# Mutations in a nanobody against the sulfite reductase flavoprotein CysJ

The starting design is a 120-residue nanobody that lies with its CDR3 and part of its framework against the sulfite reductase [NADPH] flavoprotein alpha-component (CysJ) of Buchnera aphidicola subsp. Schizaphis graminum. All structures here are predicted, and every outcome is computed from the interface rather than measured.

Target sequence: YKPAVATVLLNQKITGRNSTKDVHHIELDITNSNIVYTPGDALGVWYQNSSQLIKQILKLLSIRISDKVKVKDKIITIFEALKKNFELTTNTKHIIQKYTDVTQNKFLKKIISDNKKLNNYVKKTPLLKMIYDHPKKLSSQQLISILRPLKPRLYSISSSQSEMNDEVHITVGVVKKQISGTIHLGGSSSYLSQFLKIDDSVKIFVEEKSNFRLP

Starting nanobody: QVQLVESGGGMVQPGGSLRLSCAASGFTFSDYDMAWVRRAPGKGPEWVSEISGSGDSTSYADSVKGRFTISRDNAKNTLYLQMNSLKPEDTALYYCVKEWEEWGMIYFSWGQGTQVTVSS

Computed backbone of the complex, before any changes:
Amino acid sequence: YKPAVATVLLNQKITGRNSTKDVHHIELDITNSNIVYTPGDALGVWYQNSSQLIKQILKLLSIRISDKVKVKDKIITIFEALKKNFELTTNTKHIIQKYTDVTQNKFLKKIISDNKKLNNYVKKTPLLKMIYDHPKKLSSQQLISILRPLKPRLYSISSSQSEMNDEVHITVGVVKKQISGTIHLGGSSSYLSQFLKIDDSVKIFVEEKSNFRLP
Amino acid sequence: QVQLVESGGGMVQPGGSLRLSCAASGFTFSDYDMAWVRRAPGKGPEWVSEISGSGDSTSYADSVKGRFTISRDNAKNTLYLQMNSLKPEDTALYYCVKEWEEWGMIYFSWGQGTQVTVSS
């Protein structure tokens, strides 16, 4: 199955002022895209990382926004690389191991040496929090060596093509920033909910229900 | 695989009551927040009510507060919506929704919906 481009028809916040969650209903025009979906399918959506999140990470690692890096066979700024090419929110055992190797952080070395501690740390610690708690000057090339490639996000389709021939609808949620939290997390859902506007294009694909498992 | 099957919809006169049920399977029900979302004809979706995985925390849209009660039975893997004092504007397709959080993002799994029609 191959990607298609859809046009945003509607992006509407559907949770109330008092909700702890910021949820948006998004309607996408798929006219002439050859997309076919059925109830229970998911929509894969490509997104961009927020400029705010990128700047926070670069500041903590003492990296200039204009520094150059090699990504595949291209030389681009670190800002451009992080915007479209790398995961900046999800933390994994692989990322923690590489960050520890590059920084030689003593606390993180203890975490990775104990599988139970590592499992707990992964569950509790987003990427930005790990960097915030354990900052280090890195080169731009070191940073991208730590990171994983950006992957599309899967969202449950909330429409029926039999009722909405030329449209697909998704629901996107973002956890509101906690008052007691010390780190502003620019979630990847911020792209879809806050920055995606009517008439914008978004790259999508359909993941069939038989191959799709929601967590 | 996640399955959410709503039931209990139907036709009712204004002022009447209905109890919606949602049978959940394919996941550890008590680990996840759940919601009821409705979509009236020609209108966008409305987040009606939400309940935490444990059942300890609930919230309601202003339009239904005091009339609707969300609940869950974690032993039976079932979500409920008790709807009292129903009004014609409550007419909608009501969806059971499972919520999933990963790194500041919230994902949703939807049921097929059950129709509620309030008319005299």

Numbering runs sequentially along each chain. Framework residues P45, W47 and W110 cover a target surface that includes I14, V23 and T171. The binder's D33, E50 and E99 form salt bridges with target K21. In CDR3, G104, I106 and F108 follow the target strand from T171 to V175, while W103 reaches target P126.

## E to Y at position 50, W to H at position 100

The binder's E50 pairs with target K21, while W100 has no steady partner. The pair of mutations leaves predicted affinity about unchanged. Y50 rests against K21 in a shifted pose, so packing may substitute for the salt bridge. H100 finds no lasting contact either.

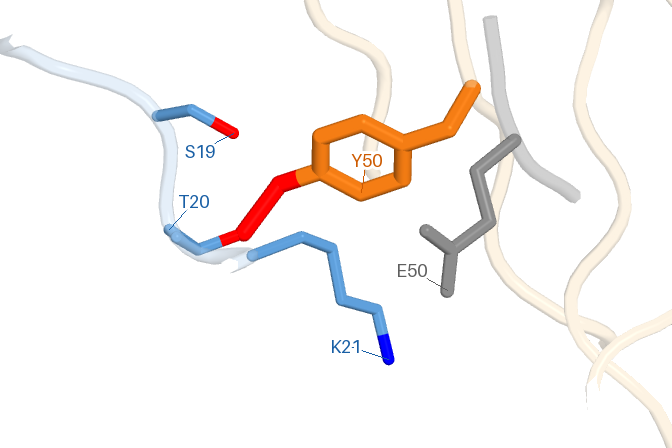
E to Y at position 50, with the old side chain gray, the new one orange, and target S19, T20 and K21 blue. These views use one predicted model apiece and draw its polar contacts as dashes; the text follows the consensus of the predictions, so the two can differ.

## E to W at position 50, W to F at position 100

Here the same salt-bridging glutamate and unengaged tryptophan give way to different rings. The mutant behaves in the prediction much like the starting design, which remains the working design. W50 leans on target K21 and F100 reaches target P215, but lost framework contacts may offset this packing.

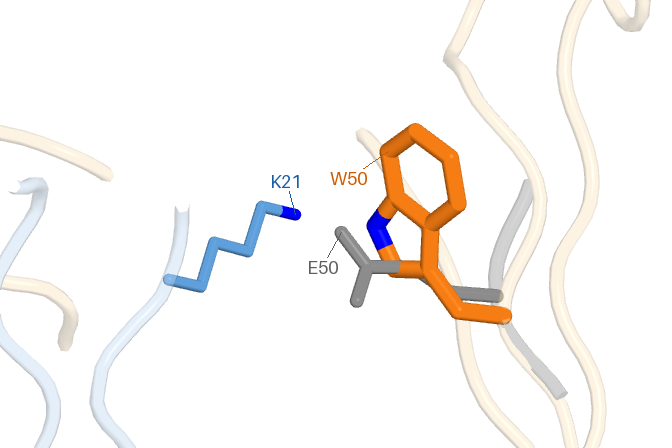
E to W at position 50, beside target K21.

## W to Y at position 100, I to G at position 106

W100 is still unengaged, whereas the binder's I106 contacts target K21 and G173 through V175, with a backbone hydrogen bond to G173. The predicted effect is to improve binding, and this becomes the working design.

The pose shifts, Y100 hydrogen-bonds to the backbone of target G173, and E50 turns from target K21 to S19 and T20. Removing the isoleucine plausibly makes room for the tyrosine, though neither mutation is tested alone.

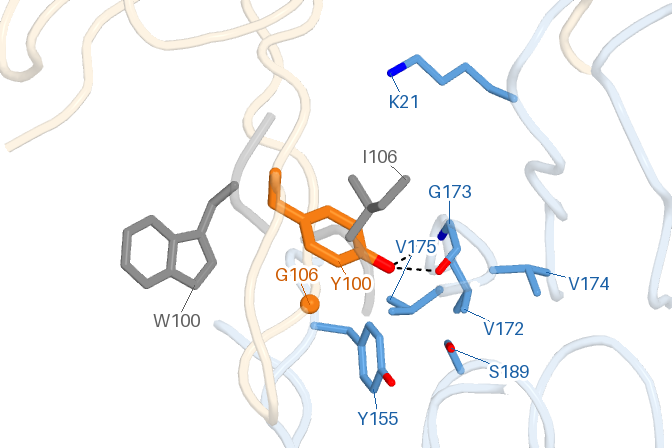
W to Y at position 100 and I to G at position 106, near target K21, Y155 and V172 through V175.

## M to T at position 105

The binder's M105 now only grazes target R153 and L154. Threonine yields a binder predicted to match the working design, and methionine stays. Although the pose moves, T105 merely brushes target L154 and Y155, apparently exchanging one marginal contact for another.

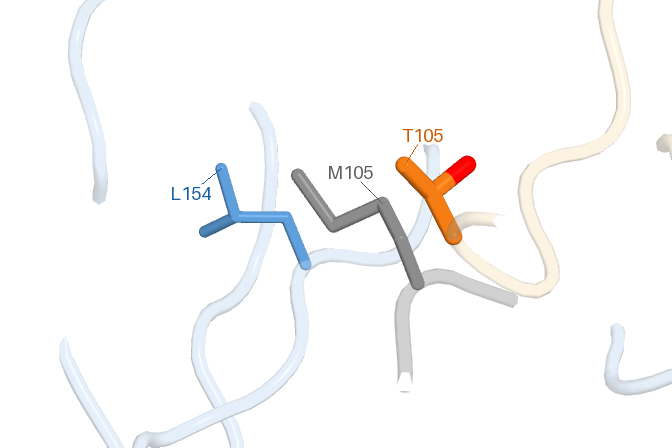
M to T at position 105, beside target L154.

## G to N at position 104

The binder's G104 hydrogen-bonds to target R153 through its backbone. The asparagine mutant is predicted to be neither stronger nor weaker, and is set aside. N104 bonds to target T89 and the backbone of G187 and S188. The contacts do not explain why these additions bring no gain.

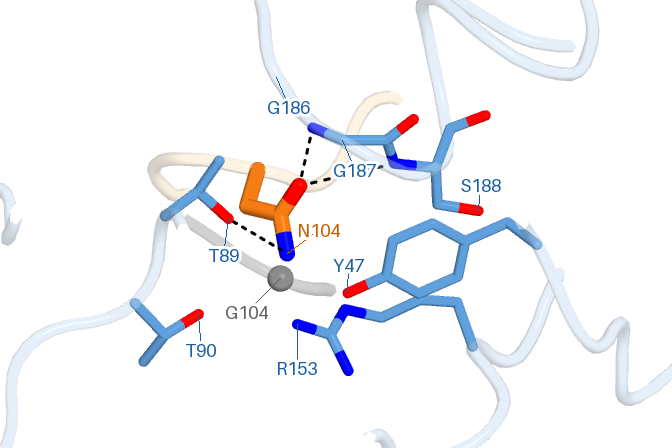
G to N at position 104, among target T89, R153 and G186 through S188.

## M to E at position 105

Glutamate replaces the methionine that skims target R153 and L154. This raises predicted affinity greatly, and the mutation is carried forward.

E105 hydrogen-bonds to the target backbone at G187, S188 and S189, and to the side chains of T89 and S189. Target G187 through S189 begin a helix, where exposed amide groups typically welcome a negative charge. A carboxylate probably satisfies that site as methionine and threonine cannot.

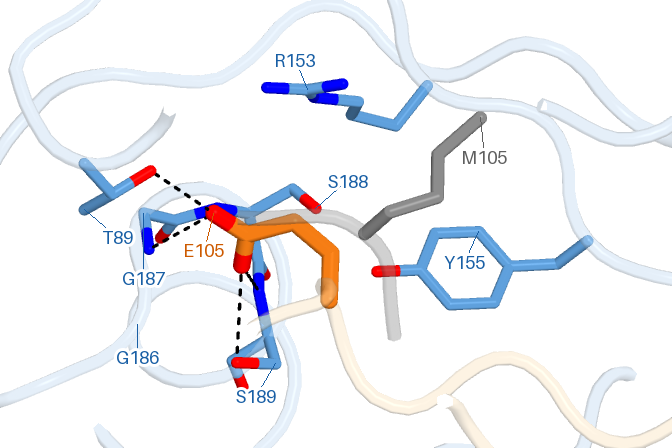
M to E at position 105, with the old binder laid onto the new pose, near target T89 and G186 through S189.

## E to S at position 50, W to Y at position 103

The binder's E50 bonds to target S19 and T20, and W103 lies against target K124, P126, K177, I179 and H184. In the model this mutant binds about as well as the working design, which stands. S50 contacts target K21, while Y103 hardly reaches target T90 and R153. The pose shifts, and new CDR3 contacts with target P215 and V175 may compensate for the tryptophan.

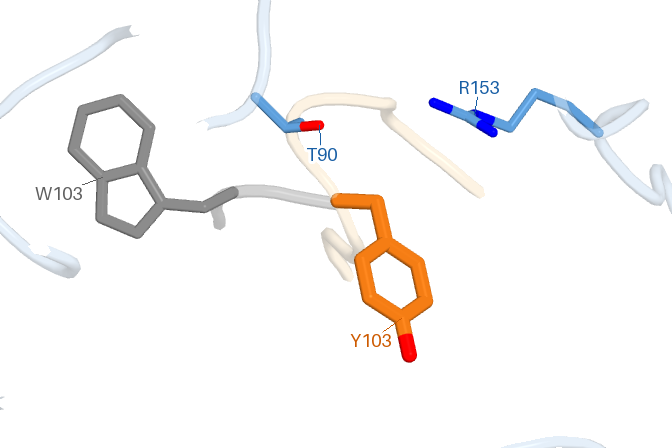
W to Y at position 103, with the old binder laid onto the new pose, near target T90 and R153.

## E to S at position 50, Y to M at position 100

Serine again replaces E50, now alongside the loss of Y100, which covers target G173 and V175 and bonds to the V174 backbone. Together they reduce predicted binding. S50 again meets target K21, and M100 lies against target L214 and P215. Since serine was tolerated in the previous pairing, losing the tyrosine is the likelier cause.

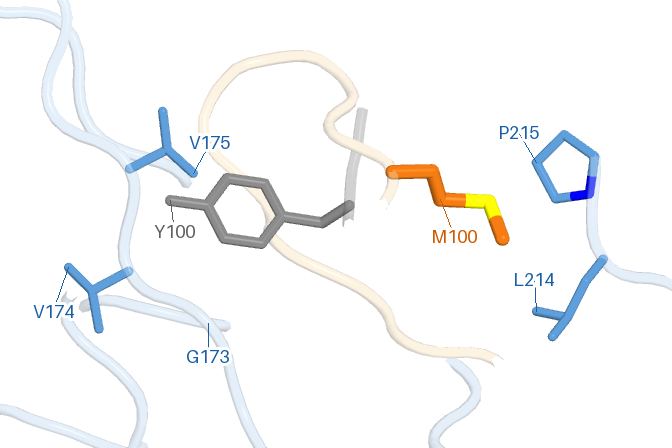
Y to M at position 100, with target G173 through V175, L214 and P215.

## E to Y at position 50, Y to A at position 107

Besides E50's bonds to target S19 and T20, this mutant concerns Y107, which contacts target L154 through S156, F212 and L214. The mutations yield a binder of roughly equal predicted strength and are not kept. Y50 sits on target K21, and A107 retains only target Y155. New contacts from the binder's Q1 and W47 may cover the loss.

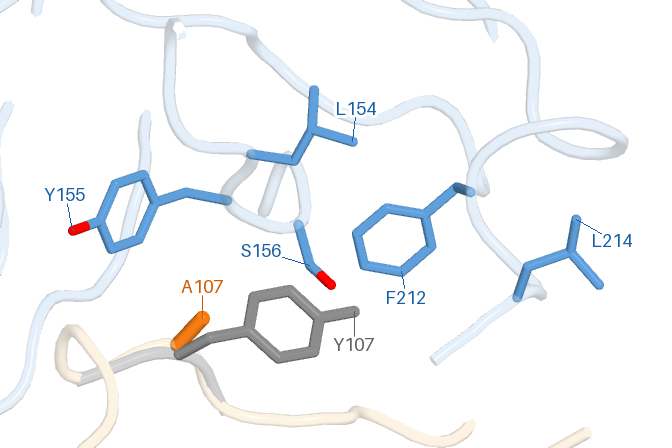
Y to A at position 107, with target L154 through S156, F212 and L214.

## E to D at position 50, E to Y at position 101

The binder's E50 still engages target S19 and T20, while E101 holds nothing steadily. Compared with the working design, the mutant is the stronger predicted binder, and both mutations are kept.

D50 forms a salt bridge with target K21, and Y101 settles on target V175. The shorter acid may fit the lysine better, and a ring should suit valine better than a carboxylate does, but this comparison cannot divide the credit.

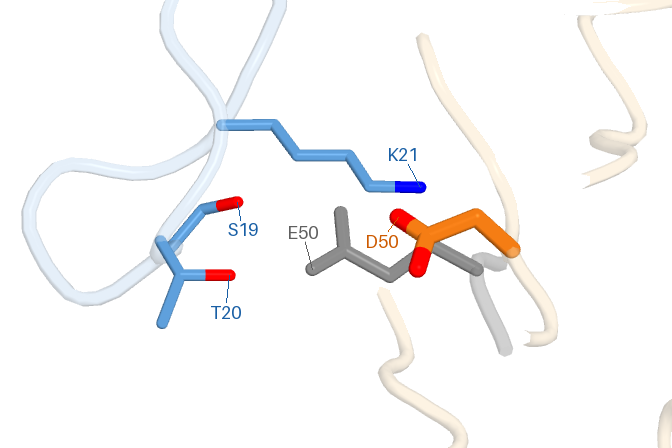
E to D at position 50, beside target S19, T20 and K21.

## E to H at position 105

The binder's E105 grips the target backbone from G187 to S189. Histidine lowers predicted affinity, so glutamate stays. H105 contacts target Y47 and G187 and bonds to R153 and S188, but of the backbone bonds only that to S188 survives. A mostly neutral ring seems a poor stand-in for the carboxylate.

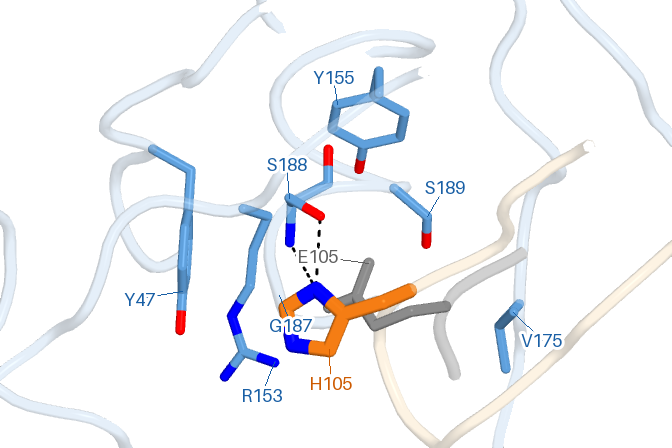
E to H at position 105, among target Y47, R153 and G187 through S189.

## E to N at position 105

A shorter, neutral amide replaces the same helix-bound glutamate. This mutant behaves as a weaker binder in the prediction and is dropped. N105 bonds to target Y155 instead of the helix, suggesting that polarity alone is insufficient without glutamate's reach or charge.

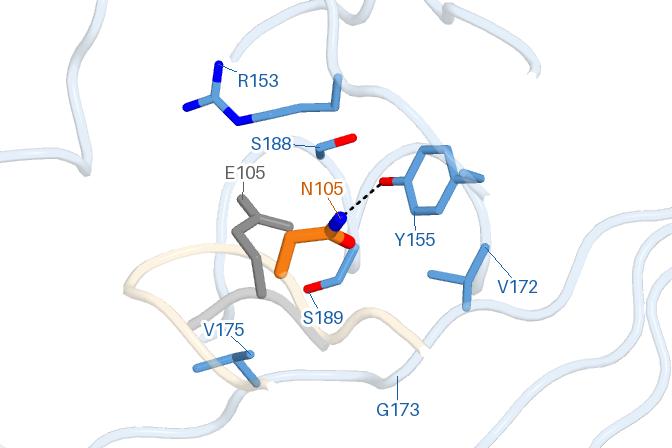
E to N at position 105, with target Y155, S188 and S189.

## Y to D at position 101

The binder's Y101 rests on target V175. Aspartate sharply reduces predicted binding, and tyrosine stays. D101 has no stable partner, and the salt bridge from binder D50 to target K21 also disappears. The ring probably helps position the loop as well as covering the valine.

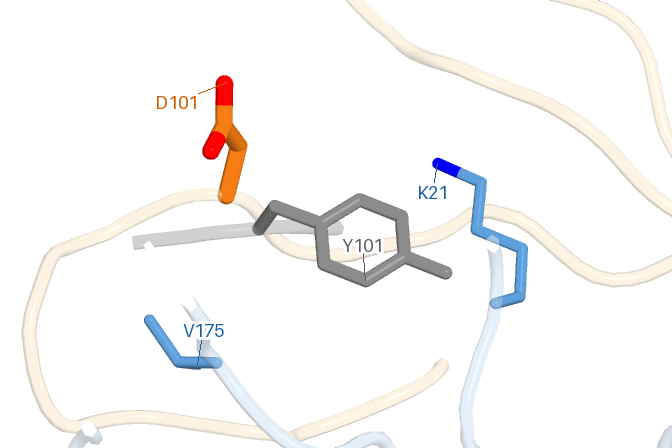
Y to D at position 101, with target K21 and V175.

## Y to E at position 101, F to S at position 108

Y101 covers target V175, while the binder's F108 sits on target V23 and T171 through G173. Replacing both yields a far looser predicted binder. No reliable pose emerges, so new contacts cannot be read. Losing both rings plausibly removes too much hydrophobic packing, though F108's share is not isolated.

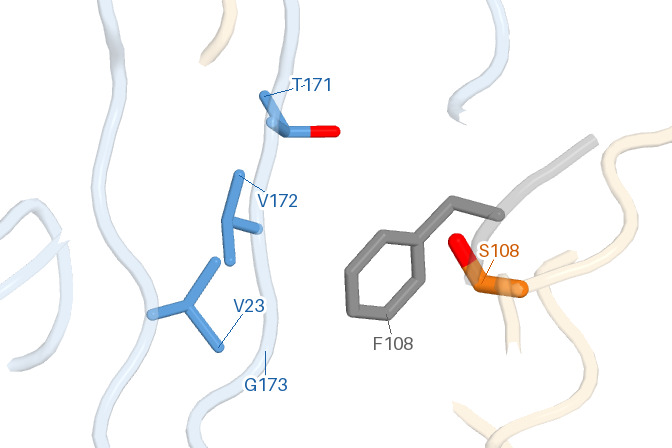
F to S at position 108, with target V23 and T171 through G173.

## What this target wants from a binder

The best design carries D50, Y100, Y101, E105 and G106, and is predicted to bind far better than the start, with a confidently modelled interface.

Its sequence: QVQLVESGGGMVQPGGSLRLSCAASGFTFSDYDMAWVRRAPGKGPEWVSDISGSGDSTSYADSVKGRFTISRDNAKNTLYLQMNSLKPEDTALYYCVKEYYEWGEGYFSWGQGTQVTVSS

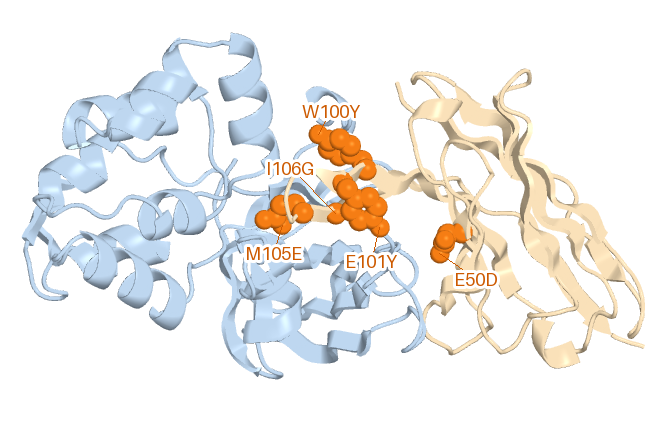
The whole final complex, with the target pale blue, the binder pale orange, and side chains that differ from the start as orange spheres.

The predictions most clearly favor glutamate at binder position 105, facing the backbone of target G187 through S189, and tyrosine at 101, against target V175. They also favor tyrosine at 100 paired with glycine at 106. The binder's acidic D33, D50 and E99 surround target K21, although position 50 accepts varied side chains in combination with other mutations.

The binder's W47, F108 and W110 supply aromatic packing around target V23 and T171 and are sensible to retain, though none is tested alone. W103 and Y107 appear more replaceable than their broad contacts suggest. The predictions disfavor the neutral residues tried at 105, an acid at 101 and, less certainly, methionine at 100 or serine at 108.